A phenylalanine on one helix of the target, with a leucine a turn away, formed a hydrophobic patch bordered by charged side chains and a stretch of strands. The target was a predicted nucleotidyltransferase from Bacillota, or possibly one domain of it, and the binder was a three-helix minibinder of 74 residues. All structures and binding effects were computed rather than measured, and may be mistaken.

Target sequence: MIKYVIIYMKDGDNMEIYKGYYSDKKYQFIYNIEDIKKIVKPIFDEYKVNHVLLFGSYARNEASLISDIDLCIIEPKIKSLKLFSLKGDLQKALSKDIDIFQISSIEIDSPIYKNIFSEGITIYDSKYNH

Starting binder, the first parent: QEKEIEQALEKLWILKDIFRENGEDELADEAQNSVKKLAKEVEDSDDLVLILKALKKIVKETVKKVIEVLKKKQ

Computed backbone of the complex, before any changes:
Amino acid sequence: MIKYVIIYMKDGDNMEIYKGYYSDKKYQFIYNIEDIKKIVKPIFDEYKVNHVLLFGSYARNEASLISDIDLCIIEPKIKSLKLFSLKGDLQKALSKDIDIFQISSIEIDSPIYKNIFSEGITIYDSKYNH
Amino acid sequence: QEKEIEQALEKLWILKDIFRENGEDELADEAQNSVKKLAKEVEDSDDLVLILKALKKIVKETVKKVIEVLKKKQ
């Protein structure tokens, strides 16, 4: 298990970050999808996000005890700072590593694009939430 | 520009994870909240140069704090 990150700063505006350590995590549980929906709903409401798909191992019912939660925003397109903020709130609420993408930022016909469209499950849709 | 903003955010995310993995939840929250505050301040702006400058300052300050935390563990 890697526990330290080796970091240095160059003079001037360039900063380089090297990750030499990463502590193991005790994410020793697997959500069911309905619990994910309940937890993320107020967060997506706050951020005015309208349509989100779940994909990856959770969508395939293959999640392990340490699996990330993979999400893709279908609409709207949000700015990078807002996406960073949203990702942080989701990770804190779910206590899992979060990979969140926007469909507008994904290359058409890439492997990840194909996975999202082949296995994506709607976990939030503002049209059906009050 | 926009790519540079995304690269800076990626660096900041790594730094936040380092704080969390080392039990420094308050410092991780500070880094996260600095970005949330910046996002609100520039909500209607398209000045990517100004946004990048502000974000680089946050990254630079955060790196200094991570280095201090890591030195304590030696």

The first mutant combined D17E and N22Y in the binder's first helix, where Asp17 grazed the target's Gln91 and Asn22 had no steady partner. With both in place, the modelled binder appeared to outbind the parent by far, and replaced it. Glu17 hydrogen-bonded to Gln91, although it also approached the target's like-charged Asp97, while Tyr22 made no lasting contact. Contacts with the target's Met15 and Ile7 were lost, so the interface did not readily explain the gain, and neither mutation could be credited alone.

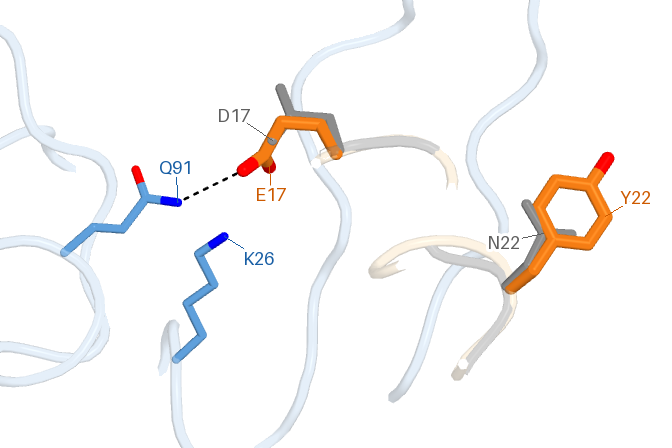
D17E and N22Y with the target's Lys26 and Gln91, old side chains in gray, new ones in orange and target residues in blue. Only one of the repeated predictions is pictured each time, with dashes for its possible hydrogen bonds; some don't hold up in repeat predictions, and the text doesn't count them.

W13L and R20L came next. The binder's Trp13 lay against the target's Phe84, Lys87, Gly88 and Gln91, whereas Arg20 had no stable contact. The pair tended to worsen predicted binding greatly. Leu13 only brushed Phe84 and Lys87, Leu20 skimmed the target's Lys26, and Glu17 lost its hydrogen bond. Leucine probably could not cover the surface spanned by the broad indole ring, though R20L may have contributed.

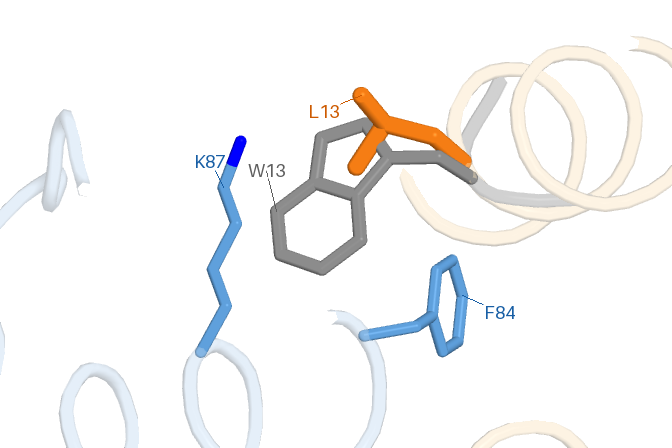
W13L with the target's Phe84 and Lys87.

E43Y replaced a binder loop glutamate that lightly touched the target's Lys79. This mutant was expected to bind far more weakly than the parent. Tyr43 found no steady partner and the binder shifted on the target, but the local contacts did not show why.

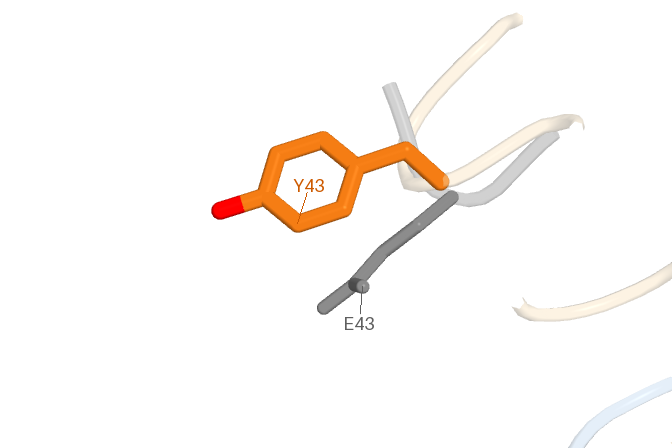
E43Y in the binder.

V35A shortened a side chain in the binder's second helix that rested on the target's Phe84. The computed outcome was a severely destabilized complex. No reliable binding arrangement emerged, plausibly because removing two methyl groups left a gap beside the aromatic ring.

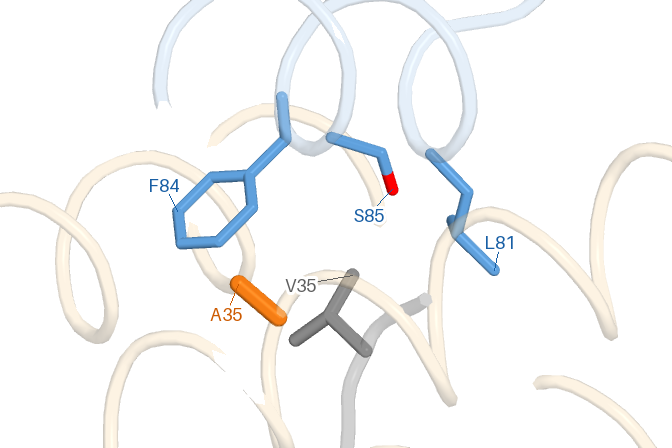
V35A with the target's Leu81, Phe84 and Ser85.

W13H and L38K altered both the binder's Trp13, spread over the target's helix from Phe84 to Gln91, and its Leu38, which met the target's Leu81. So changed, the binder appeared in prediction to fall far short of the parent and could not be placed with confidence. A smaller, more polar ring and a charge against leucine could each have spoiled the hydrophobic fit.

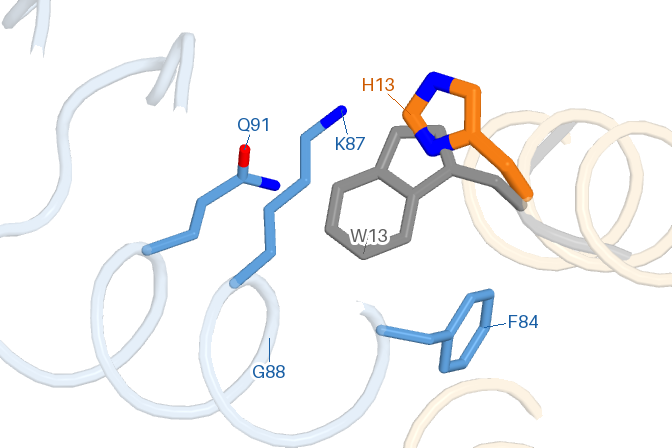
W13H with the target's Phe84, Lys87, Gly88 and Gln91.

R20E and E21W changed the binder's unengaged Arg20 and its Glu21, which just reached the target's Tyr21. Together they tended to leave predicted binding alone, and the parent was kept. Trp21 settled against the target's Tyr21 and Tyr22, and Glu20 grazed its Gln91, while Glu17 lost its hydrogen bond there. The added aromatic contact was presumably either worth little or offset.

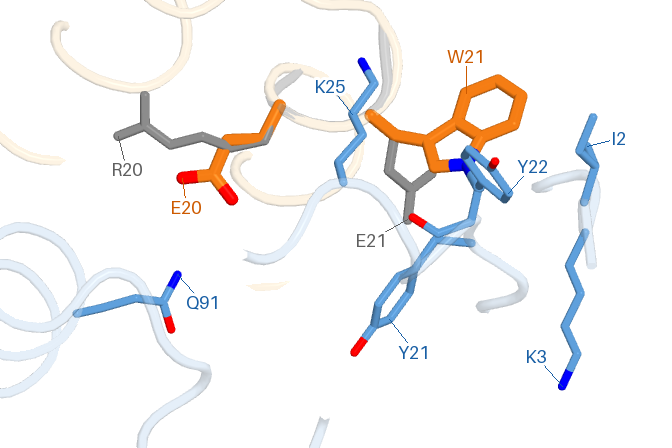
R20E and E21W with the target's Tyr21, Tyr22, Gln91 and nearby residues.

V35N put an amide where the binder's valine touched the target's Phe84. One would have expected much weaker binding from this mutant's model, which again gave no dependable placement. Since alanine and asparagine fared alike, the position seemed to need both bulk and nonpolar character.

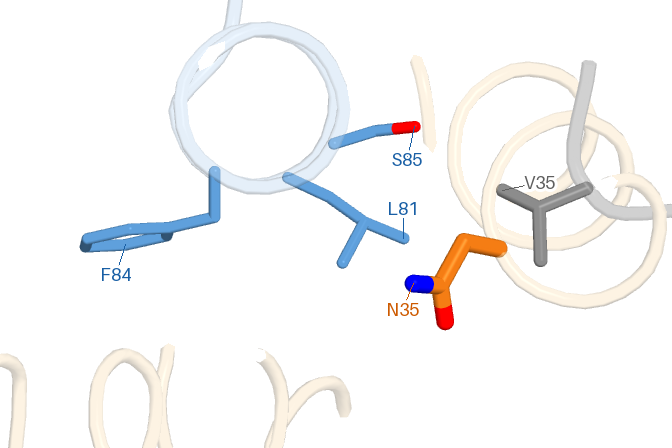
V35N with the target's Leu81, Phe84 and Ser85.

K16M and E21S replaced two charged binder residues that made only glancing contact, Lys16 with the target's Gln91 and Glu21 with its Tyr21. The predicted result was a more stable complex, and this mutant became the parent. Met16 joined the cluster around the target's Phe84, while Ser21 lay against the target's Tyr22 and hydrogen-bonded to the backbone of its Ser23. A flexible, nonpolar methionine suits an aromatic ring, but the serine or new contacts elsewhere could also have supplied the gain.

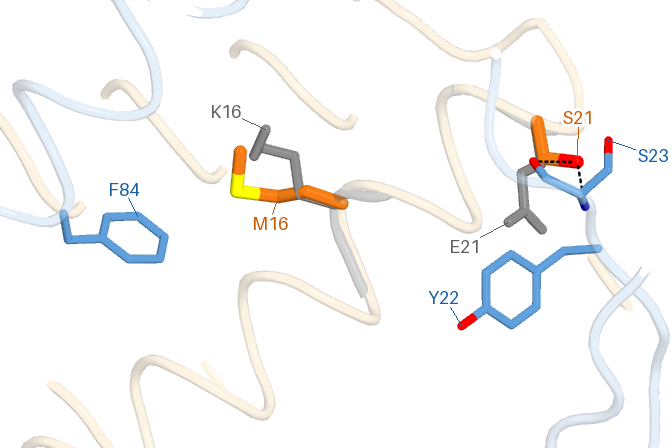
K16M and E21S with the target's Tyr22, Ser23 and Phe84.

E17Q neutralized the binder's Glu17, which now leaned on the target's Tyr22 near the like-charged Asp24. With glutamine in place, the modelled binder appeared to match the parent, which stayed. Gln17 kept the tyrosine contact and hydrogen-bonded to the target's Gln91, suggesting that neither this bond nor the nearby charge counted for much.

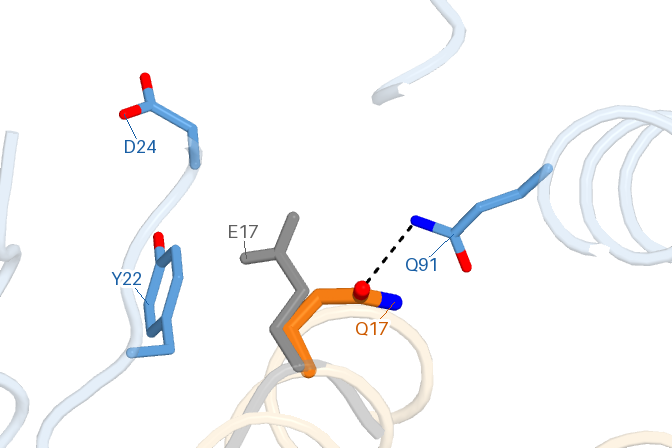
E17Q with the target's Tyr22, Asp24 and Gln91.

Q32N removed one methylene from the binder's Gln32, which touched the target's Phe84 and hydrogen-bonded to the backbone of its Ser85. The mutation tended to improve computed binding and was carried forward. Asn32 kept the backbone bond, sat against the target's Gly88 and gained a hydrogen bond to its Asp89. Nearby, the binder's Lys36 acquired a salt bridge to the target's Glu46 and contact with its Tyr47. The shorter amide probably fitted better where glycine left the helix surface open.

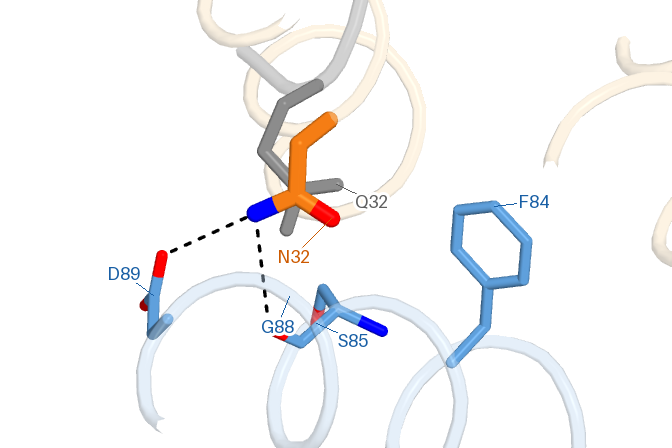
Q32N with the target's Phe84, Ser85, Gly88 and Asp89.

Q7A and S45E changed the binder's Gln7, which had no regular partner, and Ser45, whose backbone hydrogen-bonded to the target's Lys79. The mutant was expected to bind about as tightly as the parent and was set aside. Ala7 stayed unengaged and Glu45 merely brushed Lys79, so that loop bond seemed dispensable.

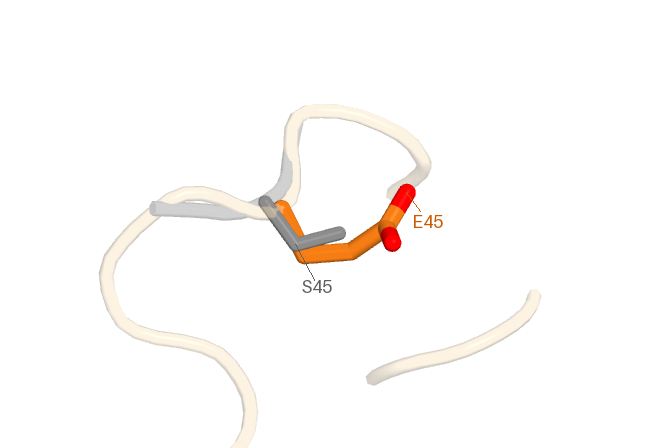
S45E in the binder.

S45E then returned with D44G, changing the same partner of the target's Lys79 and the adjacent, unengaged binder residue Asp44. The computed stability was essentially unchanged, and the parent remained. Gly44 made no steady contact, Glu45 again grazed Lys79, and the binder's Glu43 also lost its backbone bond to that lysine. These exposed bonds may have offered little advantage over bonds to water.

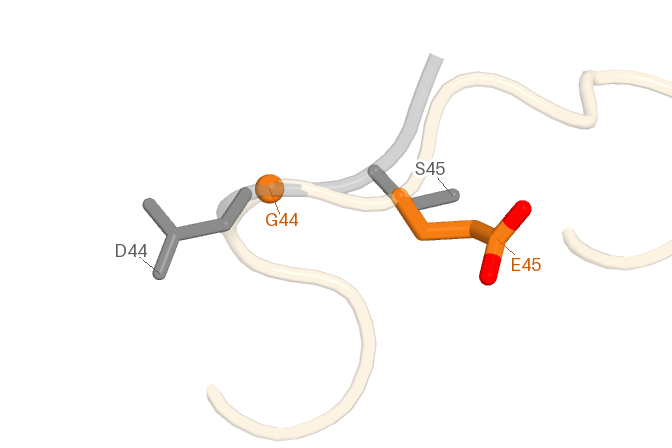
D44G and S45E in the binder.

N32D and V63E introduced two acids. The binder's Asn32 had engaged the target's Ser85, Gly88 and Asp89, and Val63, in the third helix, had rested on the target's Met9. With both mutations, the binder was predicted to underperform the parent. Asp32 formed a salt bridge with the target's Lys92 but lost the asparagine's hydrogen bonds and lay near Asp89, while Glu63 met the target's Ile7. Charge repulsion, an acid on a nonpolar surface, or both were the likely cause.

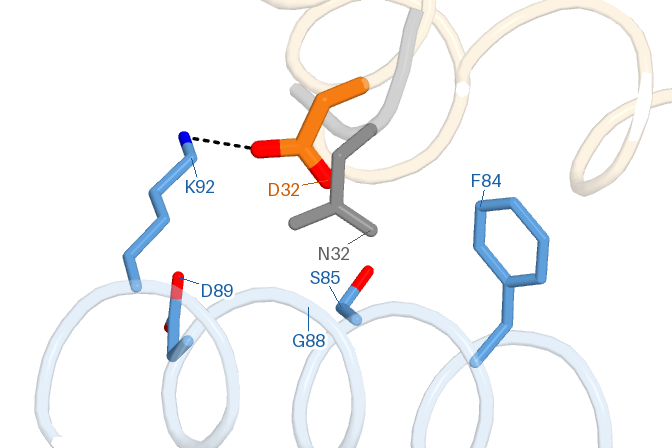
N32D with the target's Phe84, Ser85, Gly88, Asp89 and Lys92.

W13V, on its own, removed the binder's indole from the target's Phe84, Lys87, Gly88 and Gln91. It worsened predicted binding sharply. Val13 reached only Phe84, which supported the inference that lost coverage had also hurt the leucine and histidine mutants at this position.

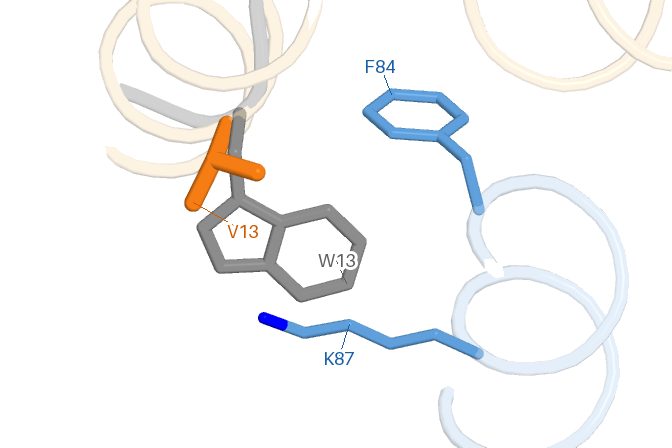
W13V with the target's Phe84 and Lys87.

K73N changed a lysine near the binder's C-terminus that had no sustained contact with the target. Its expected affinity was about the parent's, and it was not retained. Asn73 likewise had no partner, which probably accounted for the indifference.

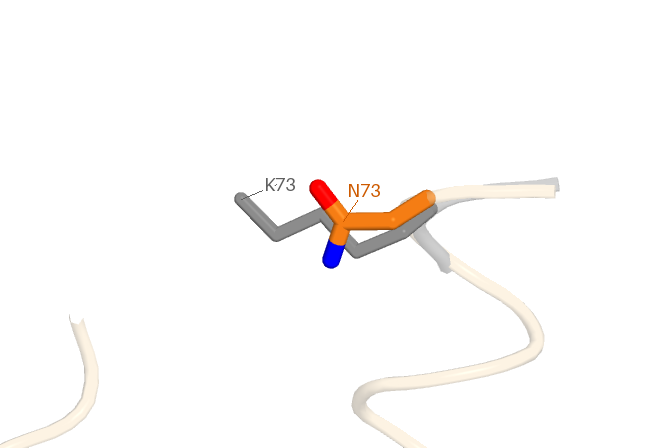
K73N in the binder.

K3E reversed the charge of the binder's Lys3, also uninvolved in the interface. The modelled complex was about as stable as before, and the parent stood. Glu3 made no lasting contact, so its charge presumably mattered little.

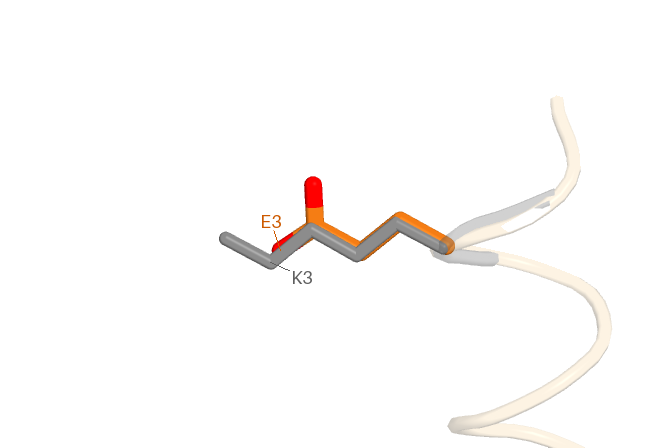
K3E in the binder.

The best design was therefore the one carrying K16M, D17E, E21S, N22Y and Q32N. It was predicted to bind far better than the starting binder, through a confidently modelled interface.

Final binder: QEKEIEQALEKLWILMEIFRSYGEDELADEANNSVKKLAKEVEDSDDLVLILKALKKIVKETVKKVIEVLKKKQ

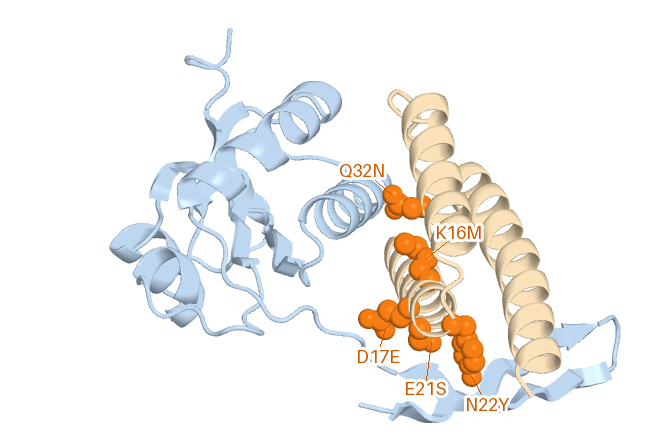
The final complex, with the target in pale blue, the binder in pale orange and side chains that differ from the start as orange spheres.

The predictions favored a binder that enclosed the target's Phe84 and Leu81 in nonpolar side chains. The clearest needs were a broad aromatic ring at binder position 13 and valine's hydrophobic bulk at 35, accompanied in the model by Leu9, Leu12, Met16 and Leu38. Beside that cluster, they favored a short, neutral amide at 32, able to bond with the target's Ser85 and Asp89. The binder's Glu17, Ser21 and Tyr22 met the target's strand at Tyr21 and Tyr22, although they, like Met16, arrived in paired mutations and their separate worth remained unknown. The changes to avoid were smaller side chains at 13, small or polar ones at 35, tyrosine at 43 and, less certainly, charges at 32, 38 and 63. Mutations near the binder's ends and at loop positions 44 and 45 made little predicted difference.